The target was a branched-chain amino acid aminotransferase from Planococcaceae: MTTHFEVYSKETDELLHSFTQQDLSKAMSYFNDHLDHYLYVSKPEYQDFRIEGFVLETDDIFRFYNVLIGIYIPKSKMEIVKNEIDSIWNNPDFRYAFTYDANEGVAELNLPLNYLQGFDPTSSIETTIAFVESILKKFASSF

The starting binder was a nanobody (VHH) of 113 residues: QVQLQESGGGLVQPGGSLRLSCAASGTFFRIHSMGWYRQAPGKERELVASISPIGETIYAESVEGRFTISRDNVKNTLYLQMNSLKPEDTAMYYCRDYFHGSWGQGTQVTVSS

A model of the two together, with the target as the first chain:
Amino acid sequence: MTTHFEVYSKETDELLHSFTQQDLSKAMSYFNDHLDHYLYVSKPEYQDFRIEGFVLETDDIFRFYNVLIGIYIPKSKMEIVKNEIDSIWNNPDFRYAFTYDANEGVAELNLPLNYLQGFDPTSSIETTIAFVESILKKFASSF
Amino acid sequence: QVQLQESGGGLVQPGGSLRLSCAASGTFFRIHSMGWYRQAPGKERELVASISPIGETIYAESVEGRFTISRDNVKNTLYLQMNSLKPEDTAMYYCRDYFHGSWGQGTQVTVSS
């Protein structure tokens, strides 16, 4: 397994191209200019987080920067993830979406970054990936 | 690959109510922003309501106060509660998954005058 930064069409799930290092240095606003695309990020070390990878995209209707993650943990361990996210969650009216898919054995997390303490929406894609990875490391330390 | 299946349409008198459902199925990343659209004969498809995965909502002016969009993330099902129905609400109603850009086949709502 190698490191991948793959851009896909939302409509077709077709791989369009891979990001270069220059692409990763672009601001997160890149996703606002490409609402029909998502970035799939995967690295070999993500196995230690119990994930294969995660999706970055902009929700084209509600316009938050969104992370989609499938976490391969038992349902009983979802509370670890909830506790960590709740400690930095900044929306008093709504909660992030986090559900368990028993058929696939995966906890599905839909996480709007704009409601997380410490997220800077003006930062680069690379900096944002590092922010997501820091959160994943905190979950994984308690699995 | 998200599949969308609408249900709950029918014939109703003005002032009546209906509840539409849209079952979503797929293999991965199934919880996305979704919405209801409608298309009356001879008109373009128009937005009725949208809901984010966390429950934020947007409504068309023509339905606000009368229609309520909601979702059940465990069942991956989208709902539209339609109250105080008017003849102008007569249309084919479509469910949409905004991430995949997918549409259902639609369910007919007819409000008799």

Every structure and binding effect described here was predicted by computation, not measured. Numbering runs sequentially along each chain and follows no antibody scheme.

The site spanned several target strands and their neighbouring loops. In the starting model, the binder's CDR1 lay against target L68, T99 and N110 and hydrogen-bonded to target D59. CDR2 covered an aromatic patch formed by target F62, F64 and F94, while CDR3 reached target K10, Y38, E57 and I61. Each variant was built on, and compared with, the best design so far, called the current lead.

The first variant combined F28Y, H32N, S52W and I54E, and the predicted effect was strongly negative. Binder S52 had sat against target F62 and F64, and binder I54 against a patch including target F94 and Y96. A bulky tryptophan or a partly buried charge could have disrupted this region, but the variant had no reliable modelled placement, and no single replacement could be blamed.

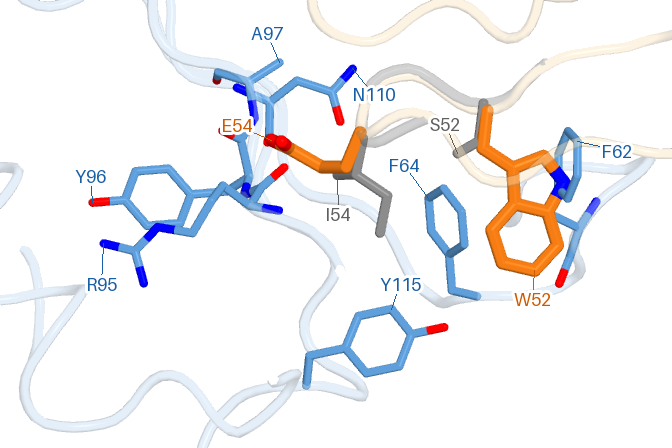
I54E and S52W laid onto the earlier pose near target F62, F64, R95 and Y96, with old side chains gray, new ones orange and target residues blue. In every panel, a dashed line is a polar contact in that particular model; some don't hold up in repeat predictions, and the text doesn't count them.

S33T had an essentially neutral predicted effect. Binder S33 had hydrogen-bonded to target D59 and touched target F62. Threonine, which also carries a hydroxyl, kept both interactions and added close contact with target D59 and I61. The extra contact brought no evident benefit, so serine stayed.

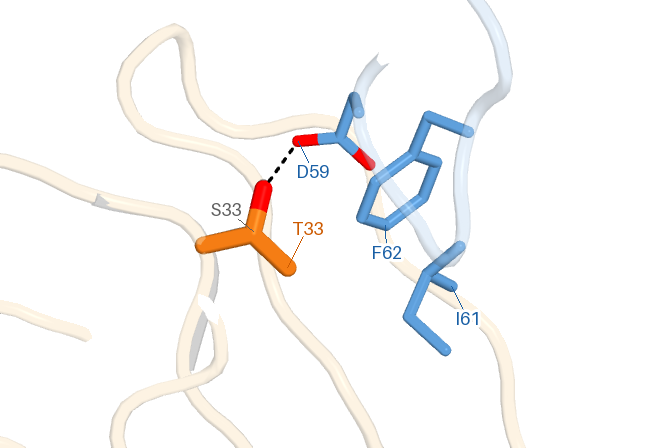
S33T beside target D59, I61 and F62.

For P53A, the predicted effect was positive. Both proline and alanine rested against target N110, so the contacts did not explain the gain. Removing the proline ring may have let the CDR2 backbone settle more comfortably. This variant became the current lead.

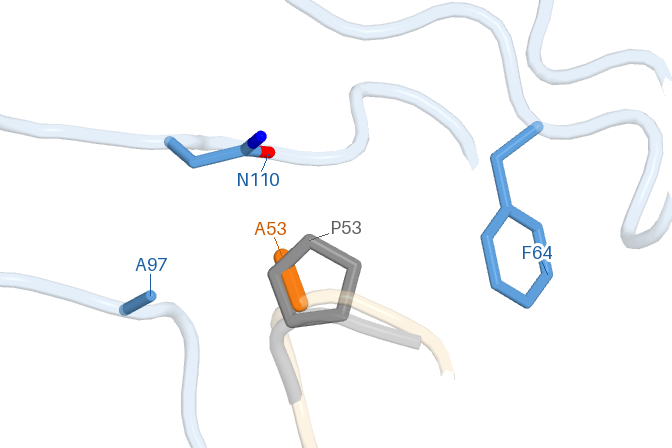
P53A with target F64, A97 and N110.

T27P, I31L, I54G and E56M together had a positive predicted effect. Binder position 27 made no lasting contact before or after. Binder L31 kept the backbone hydrogen bond to target N110, but its side chain lay against target L68, E108, L109 and N110, whereas isoleucine had met target T99. Binder G54 gave up the broad contact of isoleucine, and binder M56 lost a hydrogen bond to target Y115 while staying against target F62, F64 and F94. Methionine plausibly suited those rings better than a charged glutamate.

Elsewhere, binder F29 left target V55, L68 and I69, and binder H100 gained a hydrogen bond to target D13. The credit could not be divided on this evidence, and all four replacements were carried forward.

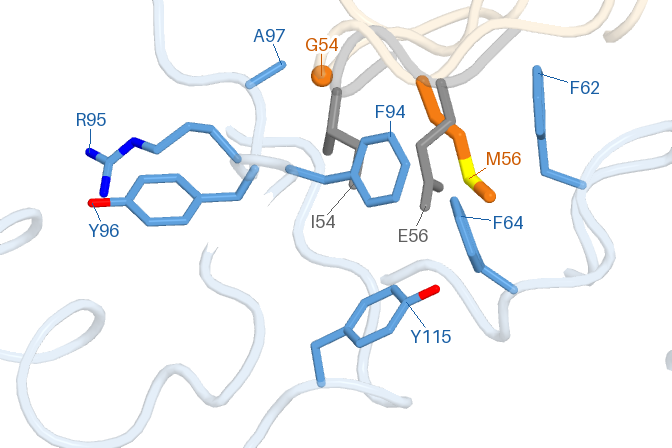
I54G and E56M among target F62, F64, F94, R95 and Y115.

Next came Y98E, whose predicted effect was positive. Glutamate leaned on target I61 just as tyrosine had, and binder R30 lost a recently gained contact with target T99, so the contacts offered no clear reason. E98 joined the current lead, in whose model binder G54 formed a backbone-to-backbone hydrogen bond with target R95.

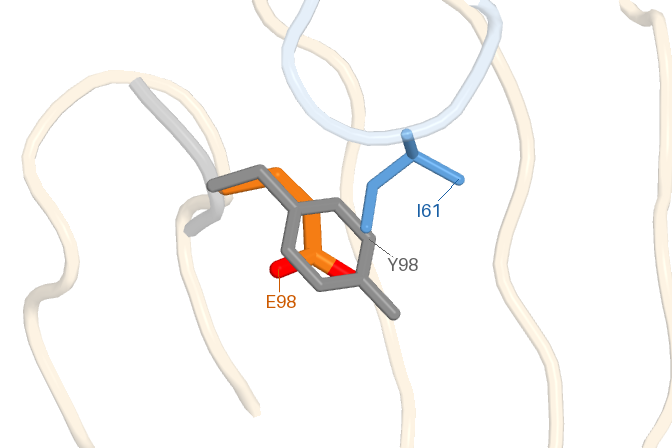
Y98E next to target I61.

Combining F28H, L31Y, S33Y and G54Y gave a large negative predicted effect. No dependable pose emerged. In the current lead, binder L31, S33 and G54 all lay close enough to the target to hydrogen-bond with it, so tyrosines there may have demanded more room than the site offered.

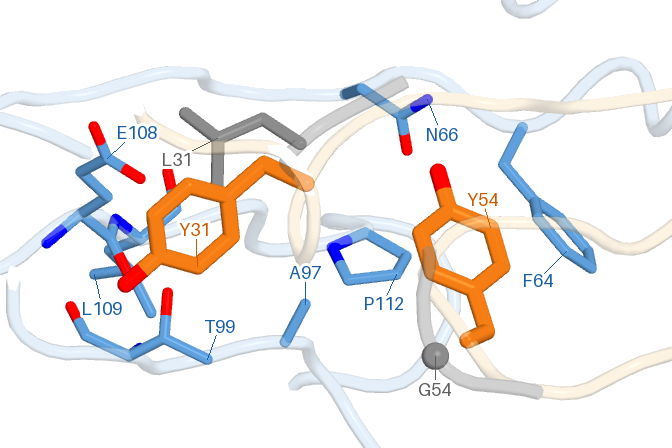
G54Y and L31Y laid onto the earlier pose, with target F64, A97, T99, E108 and L109.

With H32M, S33Y, I51M and M56A, the predicted effect was strongly negative. Binder positions 32 and 51 only grazed the target before and after, and binder A56 still touched the aromatic patch. Binder Y33, however, lost the hydrogen bond to target D59 and made one to target N66 instead. A salt bridge between binder R30 and target E108 also disappeared, as did the contact of binder L31 with target L68. The tyrosine was a reasonable suspect, although this variant did not isolate it.

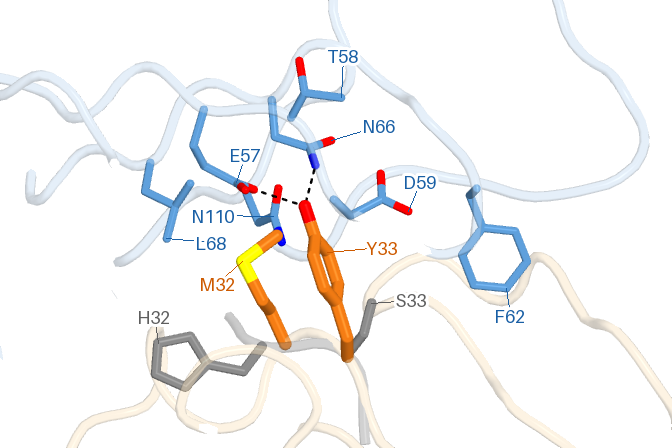
S33Y and H32M near target D59, F62, N66 and L68.

L31I, a return to the starting residue, had a negative predicted effect. Isoleucine touched the same target residues as leucine and kept the backbone bond to target N110, so the contacts alone gave no explanation. Shape may have mattered: isoleucine branches right beside the backbone, whereas leucine carries its branch one carbon farther out. The result suggested that I31L had contributed to the earlier combined gain.

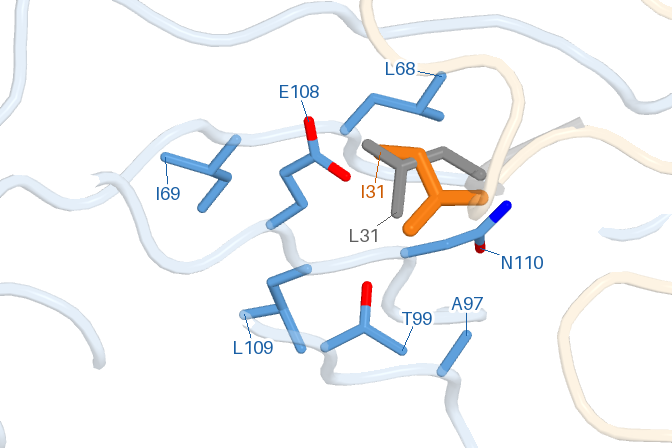
L31I against target L68, E108, L109 and N110.

The predicted effect of F28R was about neutral. Binder F28 had rested on target E108, whereas arginine only brushed target D13. Binder L31 lost touch with target L68, and binder R30 regained target T99. The ring was evidently not indispensable, perhaps because a long, positive side chain was acceptable near acidic residues. The current lead kept F28.

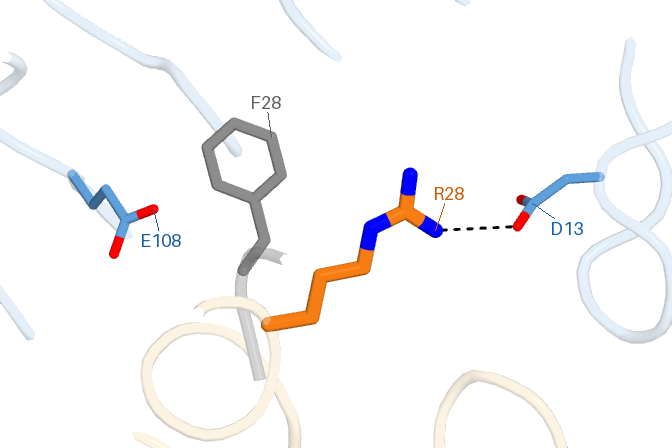
F28R with target D13 and E108.

A variant carrying S33L, I51L, G54N and F99K had a sharply negative predicted effect. It could not be placed on the target with any certainty. Leucine at binder position 33 lacked the hydroxyl that had bonded to target D59, and lysine at binder position 99 removed a ring that had nestled among target K10, Y38, E57 and L68. Either loss might have mattered, as might the other replacements.

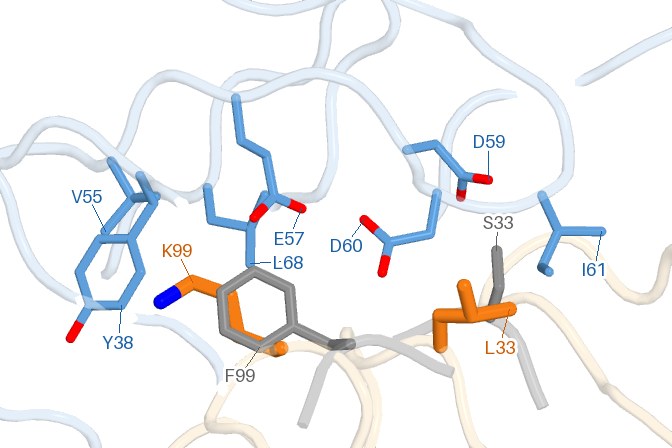
F99K and S33L with target Y38, E57, D59 and L68.

For S33Y alone, the predicted effect was strongly negative. Tyrosine still touched target D59 and F62, but the hydrogen bond to D59 was gone, as was the backbone bond between binder G54 and target R95. Since threonine had been tolerated, the likely requirement was a small side chain with its hydroxyl close to the backbone. This replacement could have been enough to explain the large losses in both earlier combinations that contained it.

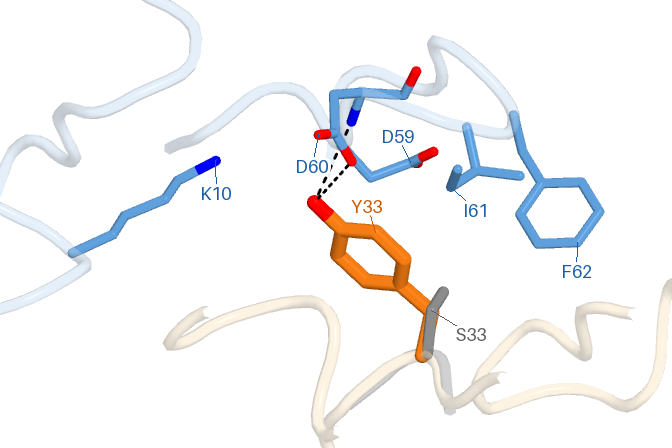
S33Y beside target D59, D60, I61 and F62.

I51V produced no appreciable predicted effect. Isoleucine and valine both made only glancing contact with target F62, so trimming a carbon presumably altered little at the interface. The current lead retained I51.

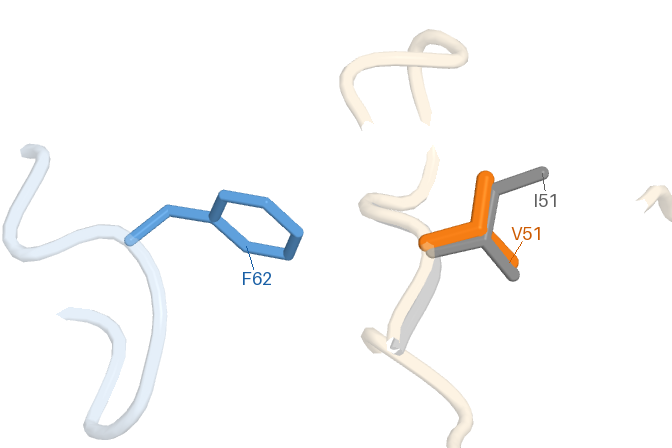
I51V near target F62.

L31V came out negative in its predicted effect. Valine kept the backbone bond to target N110 and the contact with target E108, but no longer reached target L68 or L109. Binder F28 also came off target E108, although binder M56 picked up target Y115. The shorter side chain appeared to fill the space less well than leucine.

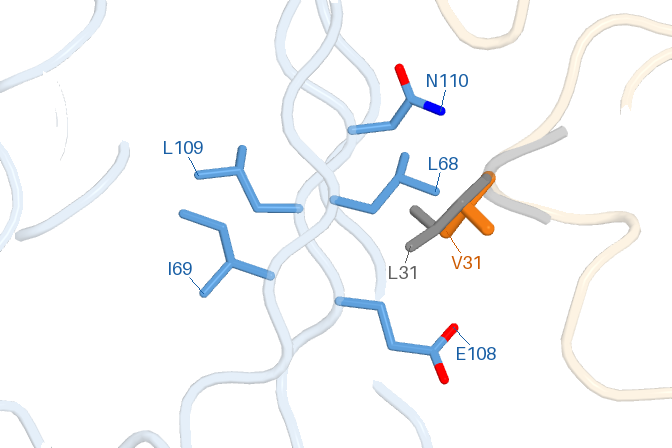
L31V with target L68, E108, L109 and N110.

When F28I, L31S, G54N and I58E were made together, the predicted effect was strongly negative. The modelled pose was too uncertain to read new contacts from. Serine removed most of the nonpolar side chain at binder position 31, and glutamate put a charge where binder I58 had lain against target I61 and F62. Lost hydrophobic contact was a plausible cause, though the individual contributions remained unknown.

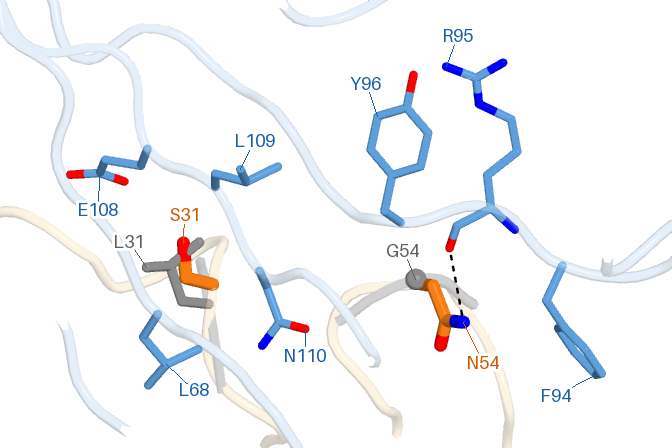
L31S and G54N with target L68, R95, E108 and N110.

L31N gave a negative predicted effect. Asparagine preserved the backbone bond to target N110 and added a hydrogen bond to the backbone of target E108. It gave up leucine's contacts with target L68 and L109, however, and binder F28 again left target E108. A polar group must shed water to enter an interface, and here the new bond apparently did not repay that cost and the lost packing.

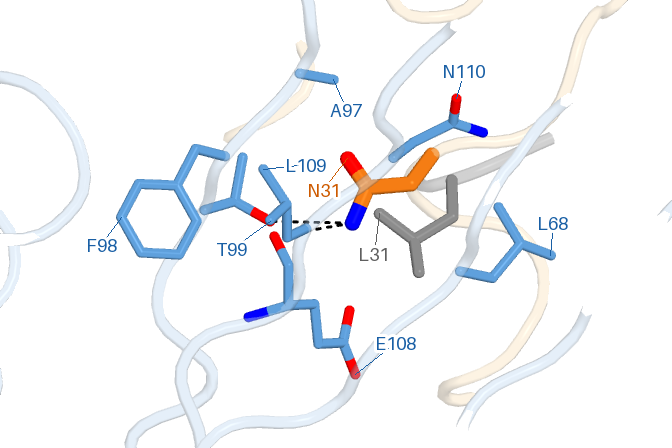
L31N near target L68, T99, E108, L109 and N110.

The single replacement F28N had a large negative predicted effect. Instead of resting on target E108, asparagine hydrogen-bonded to the backbone of target K10 and touched target D13, and the whole binder shifted. Binder L31 moved to target Y38, losing target E108 and L109 and its backbone bond to target N110. Because arginine had been tolerated, loss of the ring alone was an unlikely cause. The short, polar side chain may instead have favored a different, poorer placement.

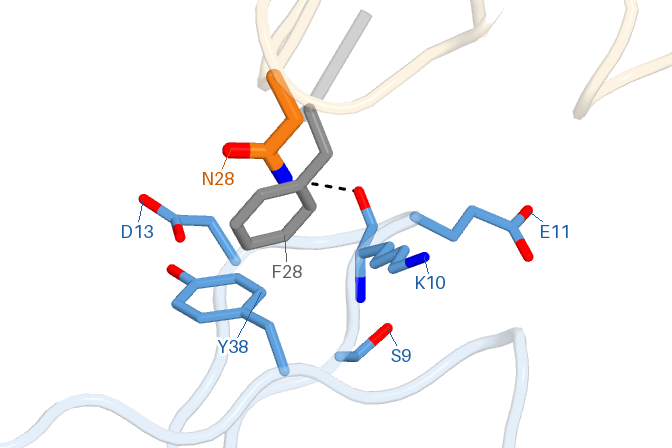
F28N with the old binder laid onto the new pose, near target K10, E11, D13 and Y38.

L31I, G54I, M56E and E98Y restored four starting residues, with a strongly negative predicted effect. Several old contacts returned: binder I54 spread over the patch around target F94, binder E56 bonded to target Y115, and binder F29 met target V55, L68 and I69. Meanwhile, binder I31 was left with only backbone hydrogen bonds, and binder F28 lost target E108. The loss exceeded that of L31I alone, suggesting that the other reversions collectively added to it despite the contacts they recovered.

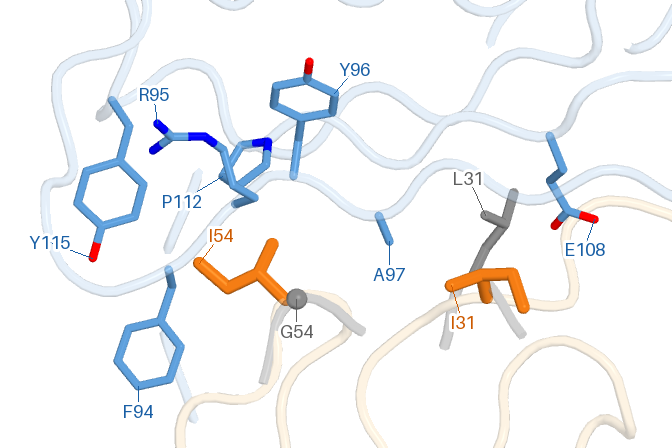
L31I and G54I with target F94, R95, Y96, E108 and Y115.

For L31A, the predicted effect was negative. Alanine held the backbone bond to target N110 but made none of leucine's side-chain contacts. That bond had survived every single replacement of binder L31, and each had still fared worse, so leucine's advantage probably lay in the fit of its side chain.

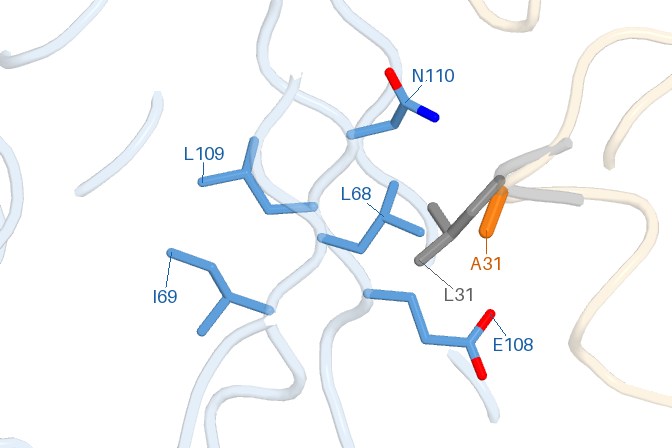
L31A beside target L68, E108, L109 and N110.

The best design overall was the lead established by Y98E, carrying T27P, I31L, P53A, I54G, E56M and Y98E. Relative to the starting nanobody, the predicted effect was strongly positive, and the interface was modelled with confidence.

Its sequence was: QVQLQESGGGLVQPGGSLRLSCAASGPFFRLHSMGWYRQAPGKERELVASISAGGMTIYAESVEGRFTISRDNVKNTLYLQMNSLKPEDTAMYYCRDEFHGSWGQGTQVTVSS

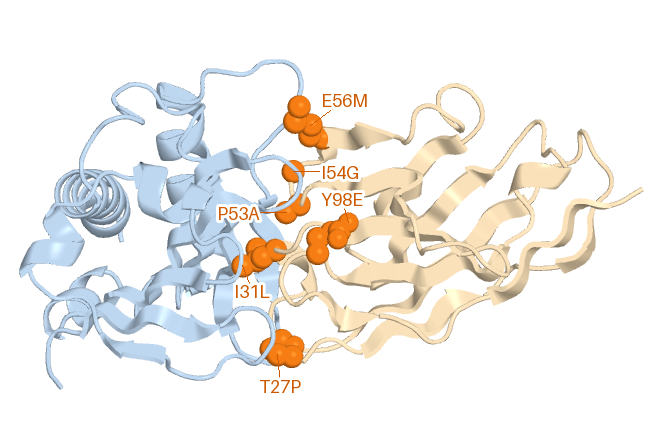
The whole final complex, with the target pale blue, the binder pale orange and the side chains that differ from the start as orange spheres.

In CDR1, the predictions favored leucine at binder position 31, lying against target L68, E108, L109 and N110 with its backbone bonded to N110. Shorter, polar or differently branched residues all did worse. Binder position 33 called for a small hydroxyl side chain, serine or threonine, to bond with target D59. Binder position 28 accepted phenylalanine or arginine, and nearby R30 formed a salt bridge with target E108, though it was never varied.

In CDR2, the predictions preferred alanine to proline at binder position 53. The favored design had binder G54 bonded to the backbone of target R95, and nonpolar binder M56 and I58 over the patch of target I61, F62, F64 and F94, although none of those three binder positions was tested alone. In CDR3, glutamate was preferred to tyrosine at binder position 98 for no clear structural reason, and binder F99 supplied a ring beside target Y38 and L68.

The clearest things to avoid were tyrosine at binder position 33 and asparagine at binder position 28, along with combinations that put bulky or charged residues at several closely fitted positions. Overall, the predictions favored side chains that fitted this surface while preserving the hydrogen bonds to target D59, R95 and N110.